# A nanobody against RimM

The target is RimM from Thermocrinis, a factor that helps the small ribosomal subunit mature. The site spans its N-terminal segment, a pair of neighbouring strands, and a nearby loop and helix.

Target sequence: MMKEHEVDQFVIIGRVKDSFGLKGELKVDAYLPASRWKKIQKVFFKRKNGPYVPFEVEKVRSHNRGSVVLKLKGIDIKEEAEKLVGAYIYLPRGMVPPKGKDEFYFFELEGLQVVTTSGHRLGKVTGVIEGRSYFLLEIDRGRGYIPFVKELVGDVNLEEGIVYVDDRLKELF

Starting nanobody: QVQLVESGGGLVQAGGSLRLSCAASGFDFDGSNPAWYRQAPGKEREWVAAIIAFIGTTKYADSVKGRFTISRDNAKNTVYLQMNSLKPEDTAVYYCYVLSFNTYWGQGTQVTVSA

Backbone model:
Amino acid sequence: MMKEHEVDQFVIIGRVKDSFGLKGELKVDAYLPASRWKKIQKVFFKRKNGPYVPFEVEKVRSHNRGSVVLKLKGIDIKEEAEKLVGAYIYLPRGMVPPKGKDEFYFFELEGLQVVTTSGHRLGKVTGVIEGRSYFLLEIDRGRGYIPFVKELVGDVNLEEGIVYVDDRLKELF
Amino acid sequence: QVQLVESGGGLVQAGGSLRLSCAASGFDFDGSNPAWYRQAPGKEREWVAAIIAFIGTTKYADSVKGRFTISRDNAKNTVYLQMNSLKPEDTAVYYCYVLSFNTYWGQGTQVTVSA
Repeated sequence: MMKEHEVDQFVIIGRVKDSFGLKGELKVDAYLPASRWKKIQKVFFKRKNGPYVPFEVEKVRSHNRGSVVLKLKGIDIKEEAEKLVGAYIYLPRGMVPPKGKDEFYFFELEGLQVVTTSGHRLGKVTGVIEGRSYFLLEIDRGRGYIPFVKELVGDVNLEEGIVYVDDRLKELF
Repeated sequence: QVQLVESGGGLVQAGGSLRLSCAASGFDFDGSNPAWYRQAPGKEREWVAAIIAFIGTTKYADSVKGRFTISRDNAKNTVYLQMNSLKPEDTAVYYCYVLSFNTYWGQGTQVTVSA
């Protein structure tokens, strides 16, 4: 059991893309495989400048490649689910099962080379900035900013030091 | 150290009111989801009310809707249960419950409702 004062680091495990159905389910862009998601019993949500807020997981099922449908205890109707759309989902490092590929801390994104899917280099991540609706990757000390969403940010390869992004971004840098 | 300290229980006649309090310390109360559970003699512990902090919603068991109100005061790190129109069936030990990184339970406070 992890103690409250020992939790210094959170790992991003997904982002709520949309509500799903009428009974409070969430469509989640998953940053862990669905098999790992199905073992998770508690997750954390955070608003800008707010605390990490736990939810107990009732059910997780696979949806599409890279997506899961998530049911949280206490989120029971569509209107409640809609209030979670756009939020990032976290686990404390100590609650993540021992072997997690594709997991990373936000601070591990700093220093990564930003490369488009066609191979164009856009610069380096110099920070992760909490925006109103999503986190932003700060490029080259403020030369540009990339929303951290699956539509724009793809694979993160910490071993190679690269984060891959959508080709449309080469025209903005 | 985490502490949950309940108060406000006691003996009350049917139709009366009580207000339970649960003072919390040793963790980030603002980011937690407080709830109340109760356990009558010979029965399993049952959920009564909860605050879903992230979306600002309160939830109630059907047996207490319209009679009980859960609330919180973050400045005092305290969660409350206002119990109105009490019935003998509400007689139980009431437990403060807080979901945070870990789950925390209070020691319970007895509520006894006489006919």

Residues are numbered sequentially along each chain, not by an antibody scheme. However plausible they look, all structures and binding effects here are computed, not measured.

At the start, the binder's CDR2 lies against target residues including F45, F55 and L84, with binder K59 reaching the acidic D76 and E80. CDR3 runs from the target's E56 past F44 to its N-terminus, while CDR1 touches target E4 and P54. Each design adds binder mutations to the current lead, which is initially the starting nanobody.

## CDR1 and CDR2

If the current lead acquires G to S at position 31 and I to F at position 52, which way does predicted binding move? Downward, and the lead stays. Binder G31 lies lightly against target residues 51 to 54, and binder I52 rests on target F55. The variant has no reliable modelled pose. Both mutations add bulk, so crowding is possible, but neither can be singled out.

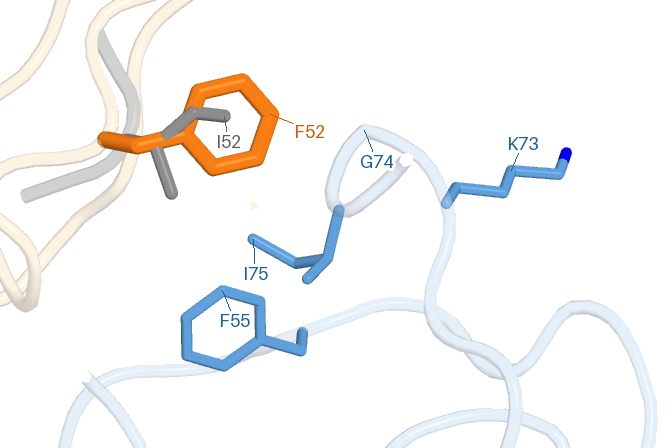
I to F at position 52 near target F55, K73, G74 and I75, with the old side chain gray, the new one orange and target residues blue. These views use one predicted model apiece and draw its polar contacts as dashes; only those that persist from model to model count as bonds in the text.

Do F to Y at position 27 and N to S at position 33 weaken predicted binding? No, they strengthen it, and this design becomes the current lead. Binder position 27 leaves target E4, and the shorter S33 gives up a hydrogen bond to the backbone of target P54. CDR3 also loses hydrogen bonds to target E4 and M2. These losses do not explain the gain.

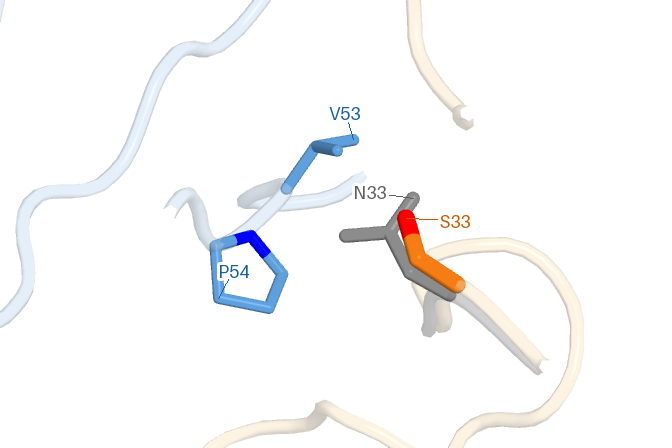
N to S at position 33, beside target V53 and P54.

Do A to L at position 53 and I to L at position 55 improve modelled affinity? No, it drops, and both are discarded. Binder L53 presses on target V53, which alanine only brushes. Binder L55 keeps target I75, E80 and K83 but loses L84. Leucine branches farther from the backbone than isoleucine and may fit this patch less well, though either mutation could be responsible.

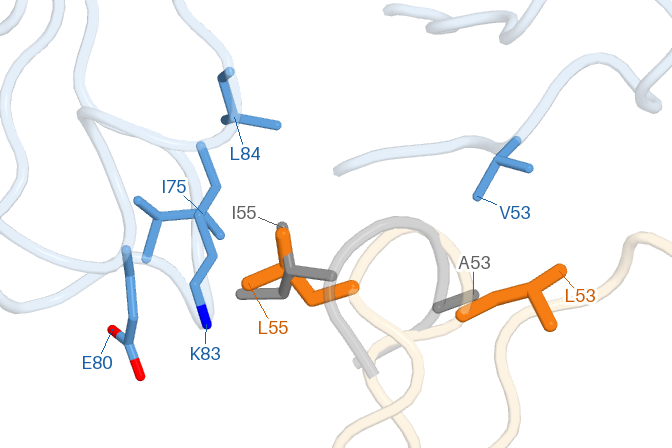
A to L at position 53 and I to L at position 55, with target V53, I75, E80, K83 and L84.

## CDR3 and the target's strands

With T to K at position 58 and S to A at position 100, is the design expected to retain less affinity than the current lead? No, it holds more and takes over as lead. Binder position 58 has no stable contact either way, and position 100 stays in light contact with target K42 and P54. Binder L99 leaves target K42, but Y27 meets target E4, and the backbones of binder F101 and N102 hydrogen-bond to it. Alanine may let CDR3 settle differently, although its effect is not isolated.

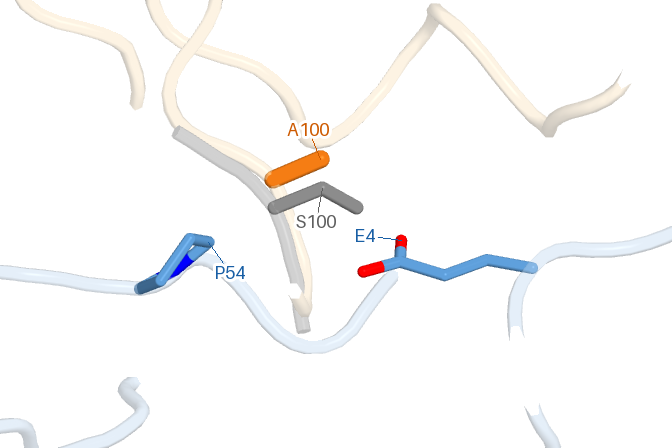
S to A at position 100, with target E4 and P54.

Is a design with G to I at position 31 and L to R at position 99 a stronger or weaker predicted binder? A much weaker one, with no dependable pose, so it is dropped. Binder L99 lies across target P54, F55 and E56. Arginine could in principle pair with that glutamate, but it replaces a compact nonpolar contact with a long, charged chain. Isoleucine may also crowd the target where glycine just fits.

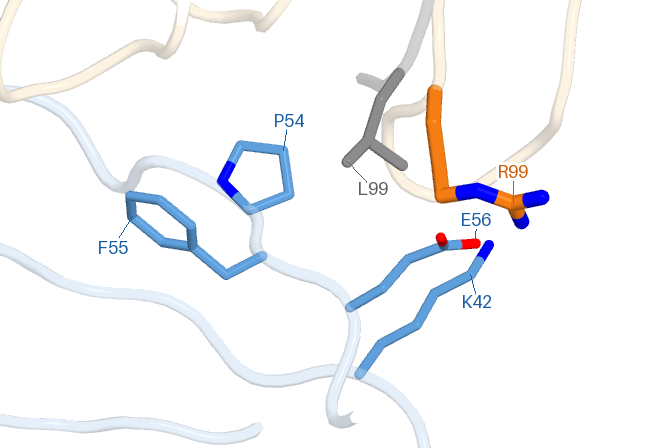
L to R at position 99, near target K42, P54, F55 and E56.

Suppose the current lead takes Y to F at position 27 and L to V at position 99: where does computed binding go? Down, leaving the lead unchanged. Binder F27 only grazes target E4, against which tyrosine packs. Binder V99 loses target F55 and E56 and hardly reaches P54, suggesting that valine is too short to span this surface.

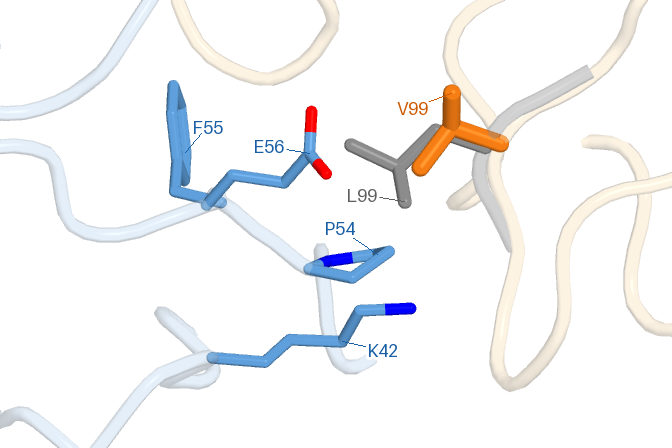
L to V at position 99, with target K42, P54, F55 and E56.

## Aromatic contacts and the target's N-terminus

Do Y to F at position 27 and F to I at position 54 weaken modelled binding? Yes, greatly, and the design is set aside. Binder F54 sits among target F45, K46, R47, V53, F55 and L84, with a backbone hydrogen bond to R47. Isoleucine keeps the nonpolar partners but loses K46 and R47, so the pocket may need a ring's reach. Position 27 also leaves target E4, as do two CDR3 hydrogen bonds.

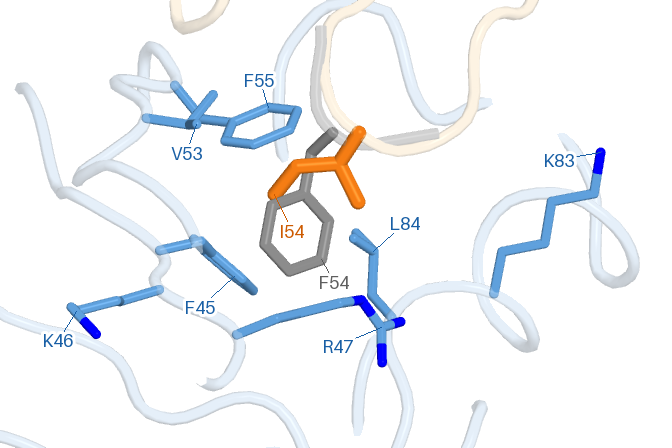
F to I at position 54, among target F45, K46, R47, V53, F55, K83 and L84.

Does predicted affinity improve with G to F at position 31 and F to L at position 101? No, it falls sharply, and the lead stands. Binder F31 gains packing against target P51, and L99 and A100 pick up target K42. Binder L101 keeps target V7, K42, F44 and P92 but loses phenylalanine's contacts with E4 and M95; Y27 loses E4 too. Leucine may underfill this second pocket, though the bulk at position 31 could also hurt.

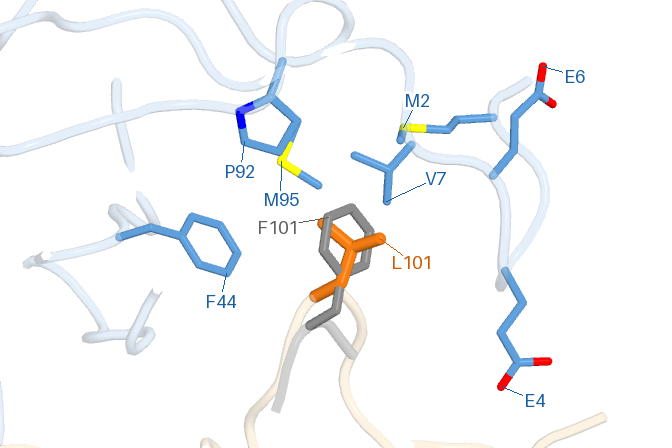
F to L at position 101, with target M2, E4, E6, V7, F44, P92 and M95.

Does the design with Y to F at position 27 and G to D at position 56 retain less computed affinity? No, it holds more and becomes the current lead. Binder F27 only brushes target E4, and position 56 has no lasting contact before or after. Binder F101 gains target K3, yet two backbone hydrogen bonds to E4 disappear and binder D28 approaches that like charge. The contacts leave the gain unexplained, but phenylalanine at 27 is evidently tolerable.

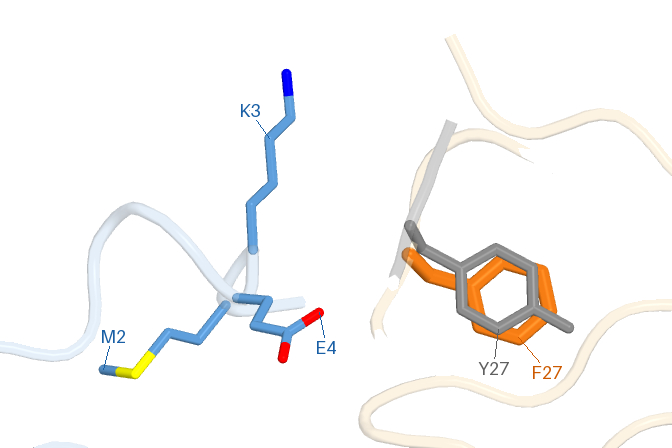
Y to F at position 27, near target M2, K3 and E4.

## CDR2 and the target's helix

Which better describes I to L at position 55 with A to S at position 100: stronger predicted binding, or weaker? Far weaker, so neither is kept. Binder L55 again loses target L84, and binder F54 slips off target A87. Binder S100 hydrogen-bonds to target E4 and K42, while framework Y37 and Y97 bond to target K73 and E56. The extra polar contacts apparently do not make up for poorer packing.

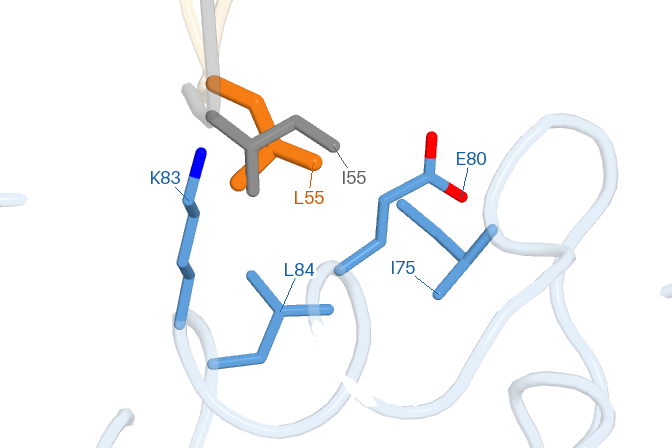
I to L at position 55, with target I75, E80, K83 and L84.

If the current lead gains D to L at position 30 and I to D at position 55, which way does modelled binding move? Steeply downward, with no trustworthy pose, and the lead stays. Binder D30 only skims target P51, whereas binder I55 is well enclosed. Aspartate at 55 would put a negative charge beside nonpolar target I75 and L84 and acidic E80, making it the likelier cause.

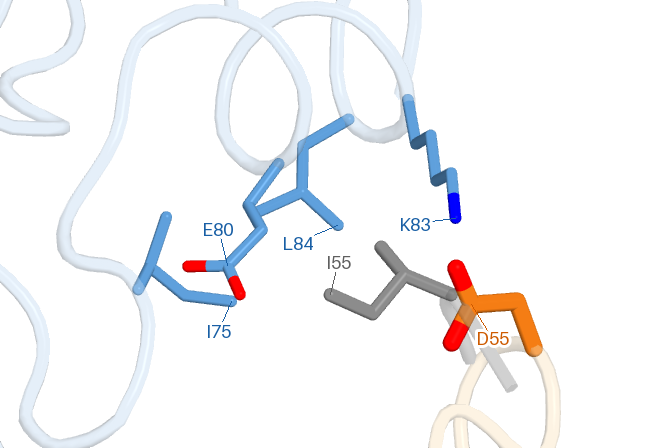
I to D at position 55, near target I75, E80, K83 and L84.

Do F to V at position 54 and I to L at position 55 weaken predicted binding? Yes, severely, and both are dropped. No convincing pose emerges. In the lead, these binder neighbours share target L84 and together cover the strands and helix. Shrinking one while reshaping the other plausibly undermines the whole patch.

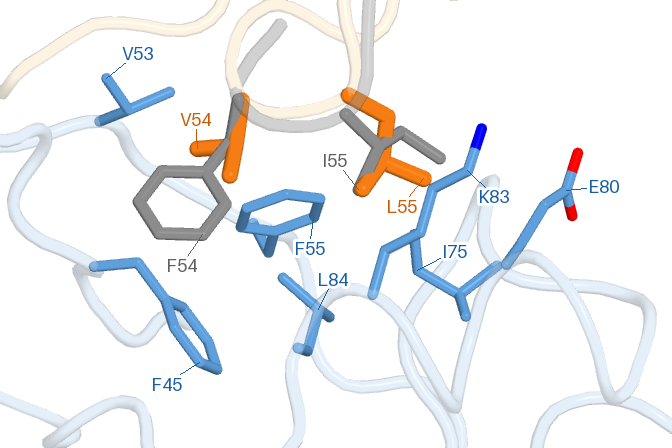
F to V at position 54 and I to L at position 55, with target F45, V53, F55, I75, E80, K83 and L84.

## Across the three loops

Do F to L at position 54 and F to W at position 101 raise expected affinity? No, it drops a long way, and the lead holds. Binder L54 loses target K46, A87 and the backbone hydrogen bond to R47. Binder W101 reaches target F10 but gives up M2, K3 and M95. Both remain hydrophobic, so shape seems to matter, although their separate costs are unknown.

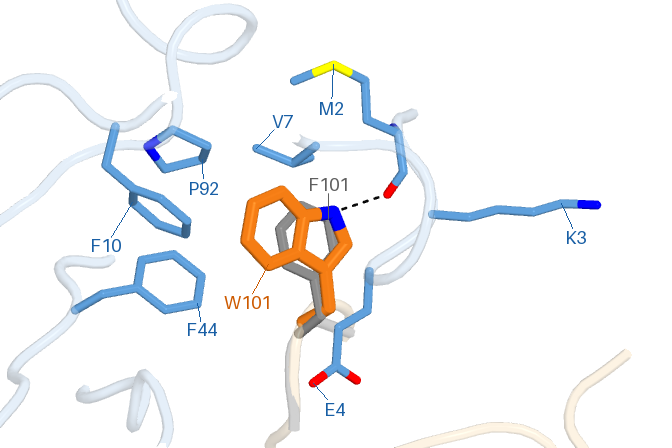
F to W at position 101, with target M2, K3, E4, V7, F10, F44 and P92.

With G to A at position 31 and A to S at position 100, does the design retain less predicted affinity? Yes, and it is not carried forward. Binder A31 packs against target P51, S100 hydrogen-bonds to target E4, and binder D28 moves away from E4. Further hydrogen bonds form to target M2, E4 and E56. These seemingly helpful changes do not account for the decline.

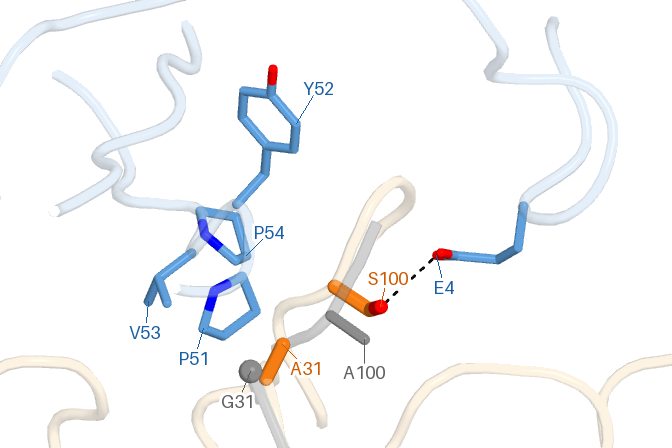
G to A at position 31 and A to S at position 100, with target E4, P51, Y52, V53 and P54.

Do D to S at position 28 and K to G at position 59 make a stronger or weaker modelled binder? A far weaker one, lacking a credible pose, so the lead remains. Serine removes the binder's like charge near target E4, which ought to help. Glycine, however, cannot replace binder K59's salt bridges to target D76 and E80 or its hydrogen bond to the G74 backbone. That loss probably dominates.

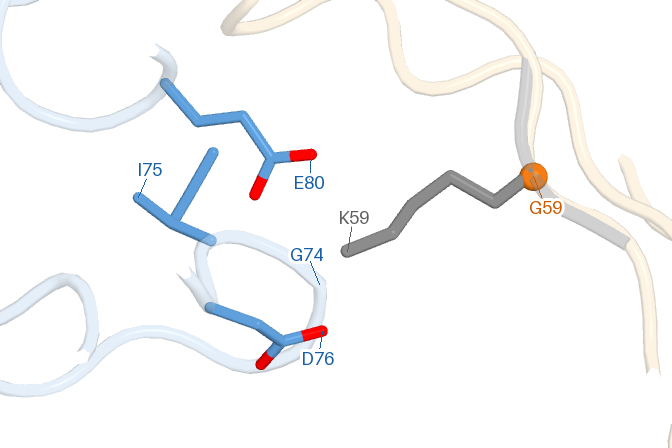
K to G at position 59, with the variant laid onto the earlier design's pose beside target G74, I75, D76 and E80.

Given F to R at position 54 and F to L at position 101, where does computed binding go? Far downward, with no reliable pose, and the lead is unchanged. Binder R54 would bring positive charge into a largely nonpolar pocket bordered by target K46 and R47. Binder L101 offers less surface where phenylalanine spans target residues from M2 to M95. Either could be costly.

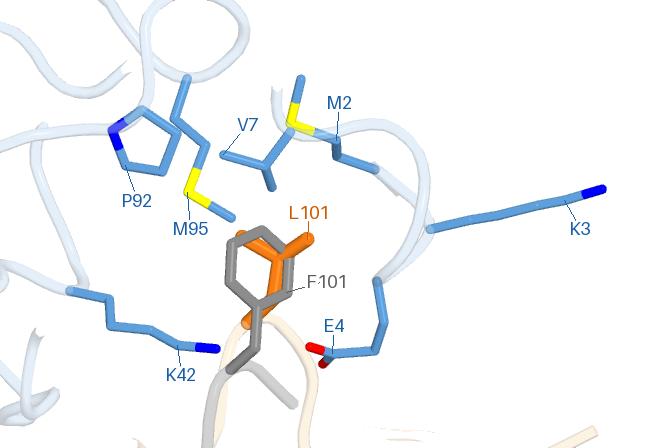
F to L at position 101, with target M2, K3, E4, V7, K42, P92 and M95.

## What RimM wants from a binder

The best design carries N to S at position 33, G to D at position 56, T to K at position 58 and S to A at position 100, with position 27 back to phenylalanine. It is predicted to bind far better than the start, with a confidently modelled interface.

Final nanobody: QVQLVESGGGLVQAGGSLRLSCAASGFDFDGSSPAWYRQAPGKEREWVAAIIAFIDTKKYADSVKGRFTISRDNAKNTVYLQMNSLKPEDTAVYYCYVLAFNTYWGQGTQVTVSA

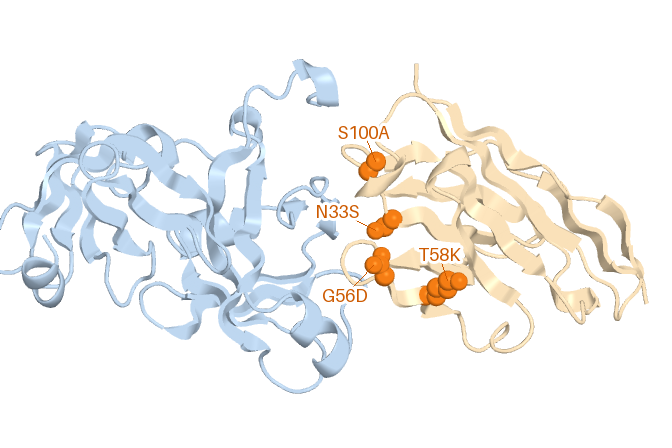
The whole final complex, with the target pale blue, the binder pale orange and side chains that differ from the start as orange spheres.

The predictions favor phenylalanine at binder position 54, among target F45, R47, V53, F55 and L84, and at position 101, against target V7, F44, P92 and M95. They favor isoleucine at 55 to reach target L84, leucine at 99 across target P54 to E56, and lysine at 59 facing target D76 and E80. Binder I52 supports this core by resting on target F55.

The gains accompany mutations outside that core, at positions with little or no direct contact. Small residues appear suitable there, with glycine at 31, serine at 33 and alanine at 100, though paired mutations leave individual credit uncertain. The predictions argue against shrinking, reshaping or charging the hydrophobic core, removing the lysine, or trading close packing for extra hydrogen bonds.